# Design review: a minibinder for a Lewinellaceae periplasmic binding fold protein

Target, a type 1 periplasmic binding fold superfamily protein from Lewinellaceae: MLRILLFLCVLTVFACGNDDDPIIPNEEEIITDLVYVLTPADSGSMVTMTFSDPDGDGAQEAQITVSDSLMANTTYSGVLALTNASDPANPENITAEILDEDEEHQFFFVPGGGLNATLAYGDQDSDGNPVGIITEVQTGSASDGTLRIILRHEPDKSSGATISDPTGAGGETDIEVTFPVTITN

Starting binder, 71 residues: QEEDVDELEEEAEELIKEIDKKSKNSSDAAAVVEKLKYLAEYARKNSKNRSRLLKRLIAILKKILKQVERQ

Structure prediction before any mutation:
């Protein structure tokens, strides 16, 4: 009698141990839209970089647009916005979710192909470490290249990685988008 | 003394509403507005350091509004 009751308590522990939480769908964000808006500190037009993948699974070709060239030798302020609109009746604000877990998220902005641009973080998480929803972009001389925008989930923010060099940051990549960018006089 | 976060949130929300009204003639600004709608509300919920974030967002929103008004 008493041994049977103790085994029943142990058997309930088995049931708890077999219930793997399907966290993977909740931790892998579905991101159908990413927009990066650059506004010049002085005169000039804003530039918008847009990624759209309506299915979120790559069944359709993703759309990538850049609305204009960046002006050379110009300071821009940047803001990112991310959305899950895979259900257009119920769009989800992914930017808000990233900021709700700001200690667990960091963006990186990697210029490539000889693009003369330097970036800096303009925001902090609750620990005072960078996130990347708000940035500064300083353009140099005219050039053609790319800007790769990467979101990492659970990076090591003490790793020594920088805004434009994610080496050592680790974590999992939630999204990675490459924009063609031109800087002109 | 810290700035009143509620006033900063209100200013950001008013700017977003103004951009939304005026962006019907500018597809670039309209796409941004729909994705930024909740950023001010998020700042209210989460961080004691949100005043700095809101100030930078307000500066960006003001520039977006100026661009939309010119188009």
């Amino acid at each position: 009698m008493l041994r049977i009751l103790l085994f029943l308590c142990v058997l309930t522990v088995f049931a708890c141990g077999n219930d793997d939480d399907p966290i993977i769908p909740n931790e892998e964000e579905i991101i159908t839209d990413l927009v990066y808006v650059l506004t010049p500190a002085d005169s000039g037009s804003m530039v918008t970089m847009t990624f759209s993948d309506p299915d979120g699974d790559g069944a359709q070709e993703a759309q990538i647009t850049v609305s204009d060239s960046l002006m050379a030798n110009t300071t821009y302020s940047g803001v990112l916005a991310l959305t899950n609109a895979s259900d257009p009746a119920n769009p989800e604000n992914i930017t808000a979710e990233i900021l709700d877990e700001d200690e667990e998220h960091q963006f990186f902005f990697v210029p490539g192909g000889g693009l003369n641009a330097t970036l800096a973080y303009g925001d902090q998480d609750s620990d005072g470490n960078p996130v990347g929803i708000i940035t500064e972009v300083q353009t140099g001389s005219a050039s053609d290249g790319t800007l790769r925008i990467i979101l990492r989930h659970e990076p090591d923010k003490s790793s020594g990685a920088t805004i434009s060099d994610p080496t050592g940051a680790g974590g999992e990549t939630d999204i990675e988008v490459t924009f063609p960018v031109t800087i002109t006089n | 003394q810290e700035e009143d976060v509620d006033e900063l949130e209100e200013e950001a929300e008013e700017l977003i509403k103004e951009i939304d009204k005026k962006s019907k003639n500018s597809s670039d600004a309209a796409a941004v507005v729909e994705k930024l709608k909740y950023l001010a509300e998020y700042a209210r919920k989460n961080s004691k350091n949100r005043s700095r974030l809101l100030k930078r967002l307000i500066a960006i929103l003001k520039k977006i509004l100026k661009q939309v008004e010119r188009q």

The binder's second and third helices lie across a site made of target strands (including Val37, Val79 and Ile134), a short helix bearing Leu99, and loops, notably Ala41 to Met46. All structures and binding effects here are computed, not measured.

1. The first mutant swaps lysine 35 to alanine and lysine 63 to glutamine, and it appears in the model to enhance binding. Binder residue 35 trades contact with target Val35 for Ala81. Gln63 loses the lysine's hydrogen bond to the target's Ala41 backbone and only grazes that loop. Removing a charge from a nonpolar patch may help, but the swaps cannot be credited separately. This becomes the incumbent.

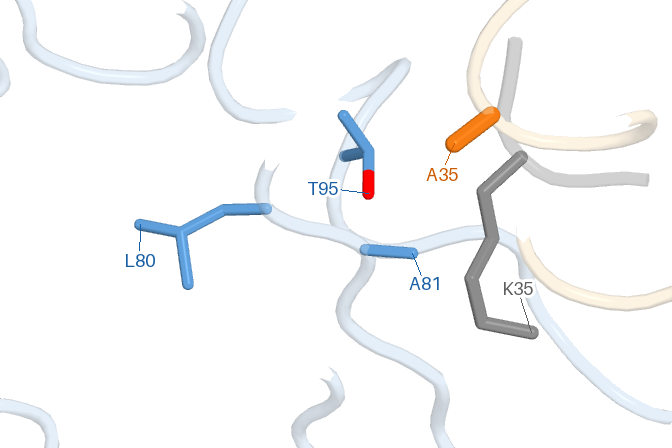
Lysine 35 to alanine near target Leu80, Ala81 and Thr95, with the old binder laid onto the new pose, the old side chain gray, the new one orange and target residues blue. The close-ups each come from a single predicted structure, whose polar contacts are dashed; the discussion ignores those that don't recur across predictions.

2. Swapping glutamate 34 to aspartate and arginine 52 to histidine keeps predicted affinity about the same. Both positions are peripheral: binder residue 34 brushes target Asn93 either way, and residue 52 shifts its faint contact from target Gln124 to Gly122. The incumbent stays.

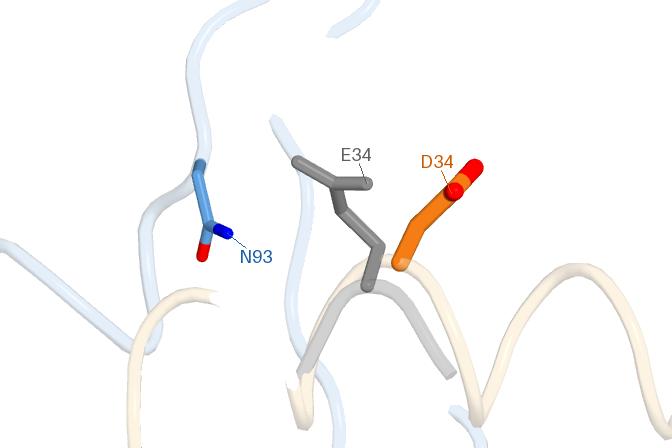
Glutamate 34 to aspartate beside target Asn93.

3. For lysine 48 to phenylalanine with arginine 56 to methionine, the prediction is a large loss of affinity. Binder Lys48 only skimmed target Ser126 and Asp127, while Arg56 rested against Gly122. The mutant cannot be placed reliably, so new contacts offer no explanation. Both swaps are dropped.

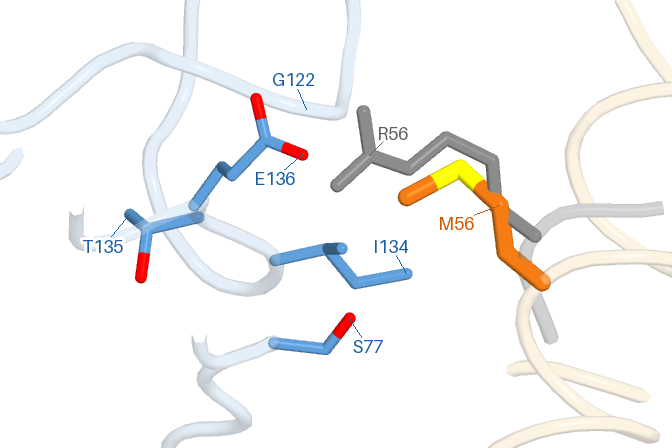
Arginine 56 to methionine near target Gly122, Ile134 and Glu136.

4. Modeled next are arginine 52 to lysine and glutamine 63 to arginine, which appear to leave binding about unaffected. Binder Lys52 makes no lasting contact, and Arg63 lies against target Thr39 and Ala41. That closer contact brings no net gain, and the incumbent stands.

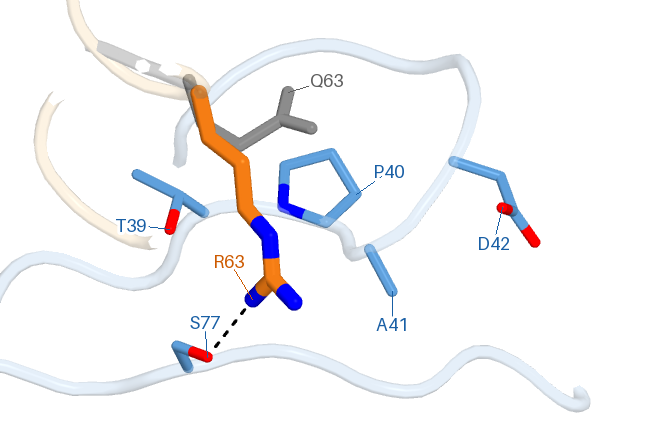
Glutamine 63 to arginine near target Thr39, Ala41 and Asp42.

5. Swapping arginine 56 to glutamate lowers predicted affinity. The arginine lay against target Gly122, and the mutant has no dependable pose. In the starting design, binder Arg56 formed a salt bridge with target Glu136, so this acidic neighborhood plausibly favors a positive side chain. The arginine stays.

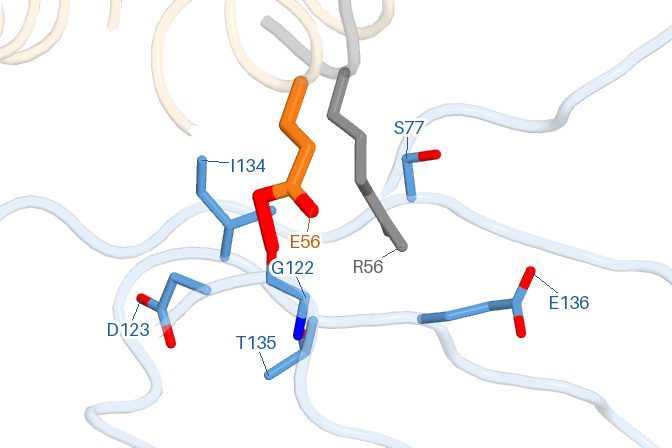
Arginine 56 to glutamate near target Gly122, Asp123 and Glu136.

6. For valine 32 to glycine, the prediction is a large gain of affinity. The valine pressed against target Val37, which the glycine hardly reaches. Binder Asp28 now meets target Met46 and hydrogen-bonds to Thr48 and Ser67, although binder Gln67 loses a bond to the Met46 backbone. Removing the side chain probably lets the second helix settle closer. This is the new incumbent.

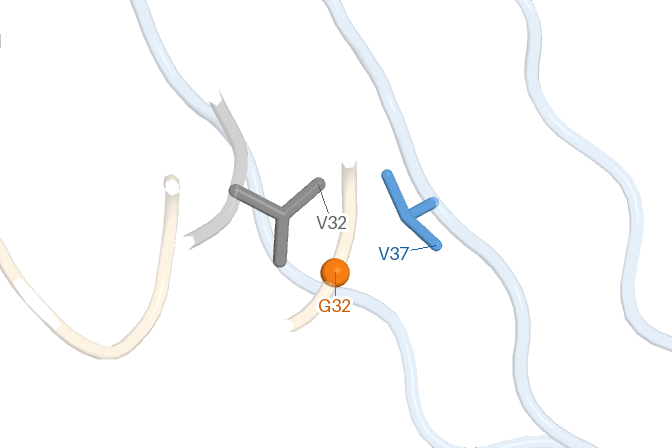
Valine 32 to glycine opposite target Val37.

7. Tyrosine 42 to histidine, modeled with lysine 66 to alanine, appears to impair binding severely. Binder His42 keeps the tyrosine's contact and backbone hydrogen bond with target Leu99 but no longer lies against Asp100. Ala66 gives up a salt bridge to target Asp42, and binder Asp28 loses its bond to target Ser67. Either swap could be responsible, and neither is kept.

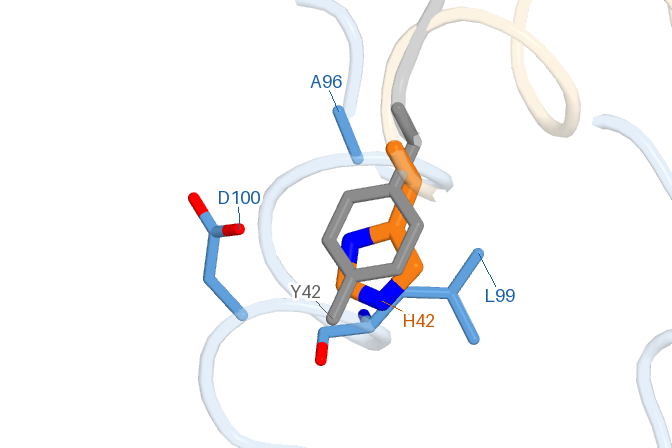
Tyrosine 42 to histidine near target Ala96, Leu99 and Asp100.

8. Swapping tyrosine 42 to asparagine and glutamine 67 to lysine sharply lowers predicted affinity. Binder Asn42 still touches target Leu99 but loses the hydrogen bond and the Asp100 contact. Lys67 adds a bond to the target's Gly44 backbone while leaving Met46. Both positions seem to cover less of the target, and the incumbent stays.

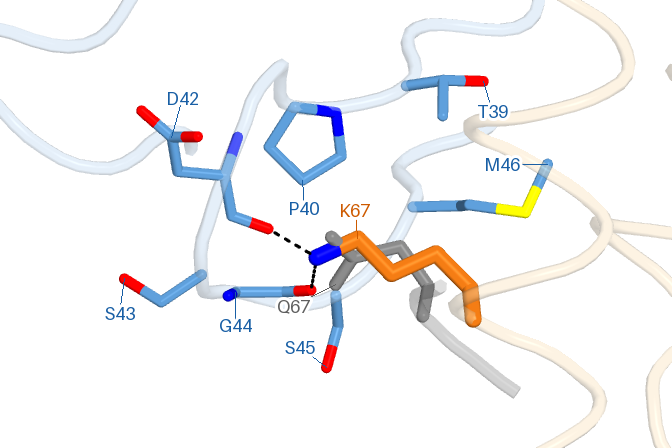
Glutamine 67 to lysine near target Pro40, Asp42, Gly44 and Met46.

9. For leucine 39 to isoleucine with tyrosine 42 to arginine, the prediction is a large loss of affinity. Binder Ile39 meets target Ile133 and Ile134 just as the leucine did. Arg42 reaches target Leu99 and Asp100 but lacks the backbone hydrogen bond. The contacts point toward position 42, though isoleucine's branching could also strain the helix. Both swaps are discarded.

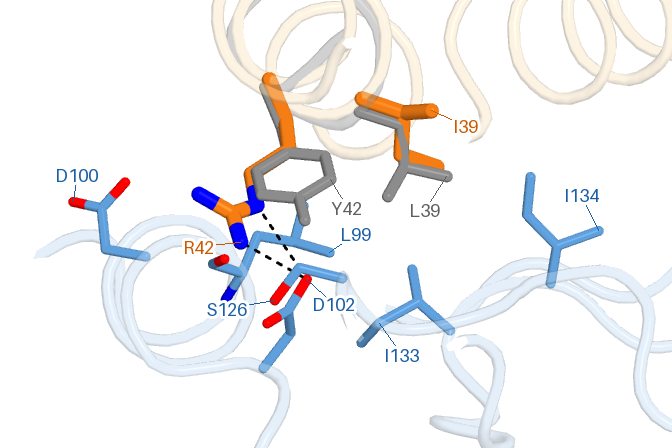
Tyrosine 42 to arginine and leucine 39 to isoleucine near target Leu99, Asp100, Ile133 and Ile134, with the old binder laid onto the new pose.

10. Tyrosine 42 to arginine, now with arginine 70 to methionine, appears in the model to impair binding greatly. This time binder Arg42 keeps the bond to target Leu99 and adds a salt bridge to Asp102, but leaves Asp100. Met70 loses a faint contact with target Ser43 and Gly44, and binder Asp28 loses target Ser67. Since the Leu99 bond is not enough, the tyrosine's broad ring may be what matters, though no mutant isolates it. The incumbent remains.

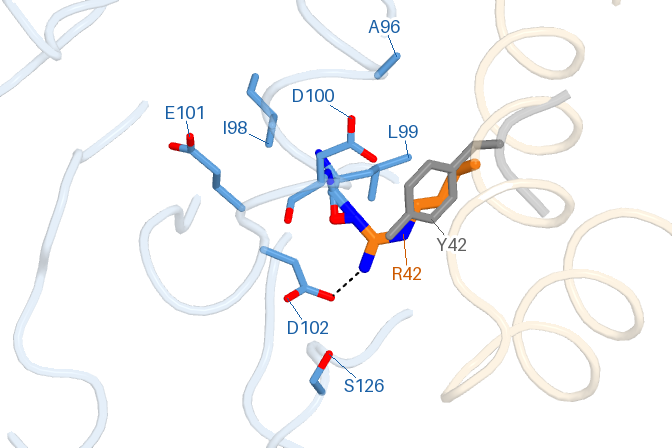
Tyrosine 42 to arginine near target Leu99, Asp100 and Asp102.

11. Swapping aspartate 28 to asparagine greatly lowers predicted affinity. Binder Asn28 still bonds to the side chain of target Thr48 and gains the Met46 backbone, but loses Ser67 and the Thr48 backbone. A carboxylate accepts hydrogen bonds on both oxygens, which probably suits these donors better than an amide does. The aspartate stays.

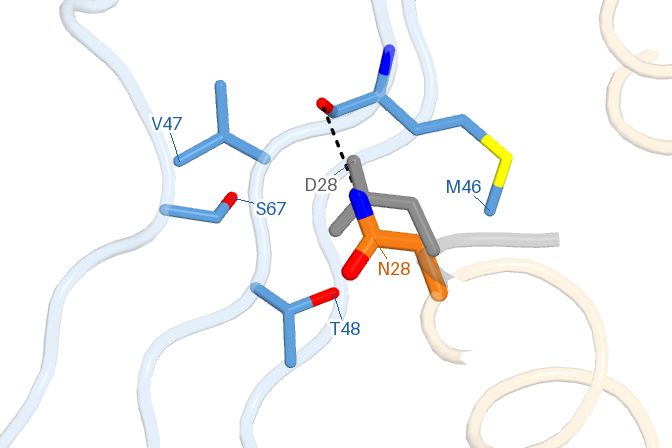
Aspartate 28 to asparagine near target Met46, Thr48 and Ser67.

12. For asparagine 49 to lysine with glutamine 67 to tyrosine, the prediction is a gain of affinity. Binder residue 49 remains marginal, near target Ser126. Tyr67 gives up the target's Pro40 and a bond to the Asp42 backbone to lie over Ser45 and Met46. Binder Gln63 and Arg70 also settle against target Thr39 and Ser43, respectively. The ring is the likelier contributor, but is not tested alone. Both swaps enter the incumbent.

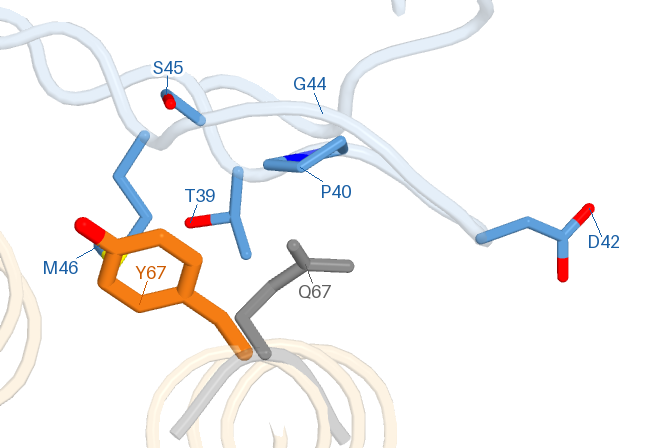
Glutamine 67 to tyrosine near target Pro40, Ser45 and Met46.

13. Alanine 35 to isoleucine, as modeled, leaves binding about unaffected. The larger side chain extends from target Val79 to Val35, Val37, Leu80 and Ala81, and binder Tyr42 gains hydrogen bonds to target Asp100. However, binder Tyr38 loses its contact with target Ala81 and its bonds to Thr83 and Asn93. These changes seem to cancel, and the alanine stays.

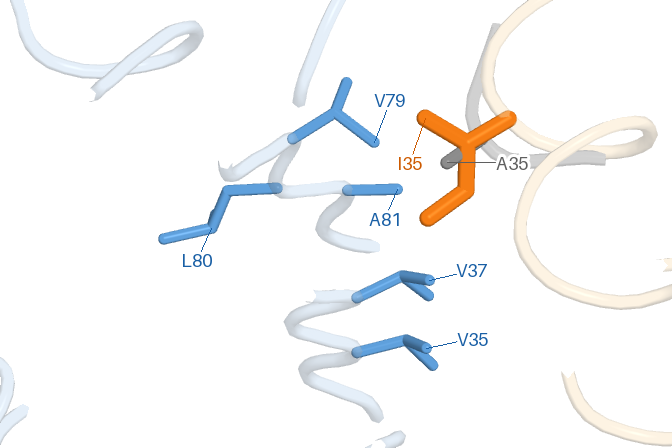
Alanine 35 to isoleucine near target Val35, Val37, Val79 and Ala81.

14. Swapping glycine 32 to alanine sharply lowers predicted affinity. The added methyl meets target Val37, while binder Ala35 loses target Val79 and binder Tyr38 loses target Ala81 and Thr83. Like the original valine, it probably props the helix away from the surface. The glycine is retained.

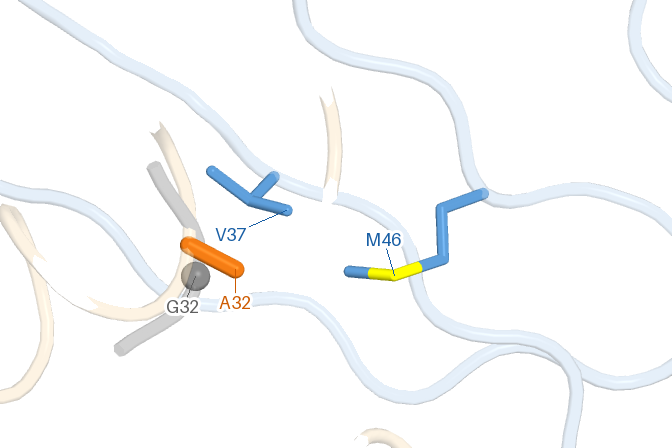
Glycine 32 to alanine near target Val37 and Met46.

15. For aspartate 28 to asparagine with alanine 35 to isoleucine, the prediction is a loss of affinity. Binder Ile35 again broadens its contacts while Tyr38 loses its bonds. Asn28 keeps target Ser67 this time but again lacks the Thr48 backbone bond. Because the isoleucine alone is neutral, the asparagine is the likely cause. The incumbent stands.

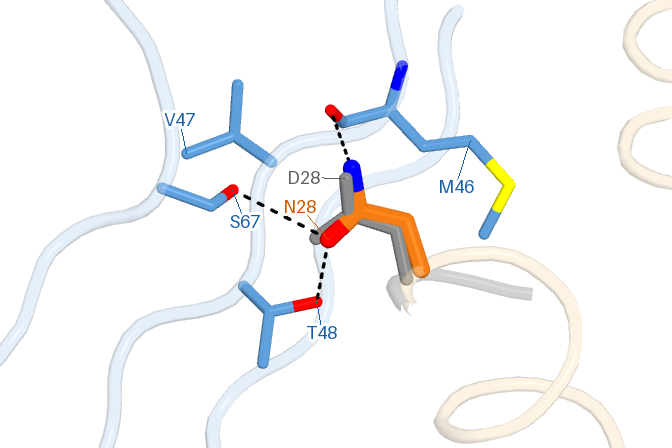
Aspartate 28 to asparagine beside target Met46, Val47, Thr48 and Ser67.

The best design overall is mutant 12, which carries Gly32, Ala35, Lys49, Gln63 and Tyr67. Its interface is modeled with confidence, and it is predicted to bind far better than the start.

Final binder: QEEDVDELEEEAEELIKEIDKKSKNSSDAAAGVEALKYLAEYARKNSKKRSRLLKRLIAILKQILKYVERQ

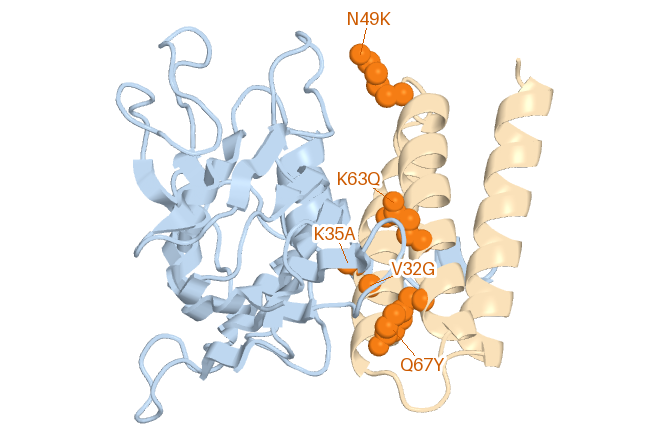
The final complex, with the target pale blue, the binder pale orange and side chains that differ from the start as orange spheres.

The predictions favor a second helix that sits close to the target. The clearest preferences are glycine at binder position 32, opposite target Val37, and aspartate at 28, accepting hydrogen bonds from target Thr48 and Ser67. Position 35 accommodates alanine or isoleucine against target Val79. Binder Tyr38 and Leu39 extend the interface to target Thr83 and Ile134, and Tyr42 appears to suit the helix around target Leu99.

On the third helix, the predictions favor arginine at 56 near target Gly122 and Glu136. With less certainty, they favor lysine at 66 for target Asp42 and tyrosine at 67 over target Met46. Binder positions 34, 52 and 63 tolerate the polar swaps tried. The changes to avoid are added bulk at 32, an amide at 28, a negative charge at 56 and, on the evidence of paired swaps, replacing Tyr42.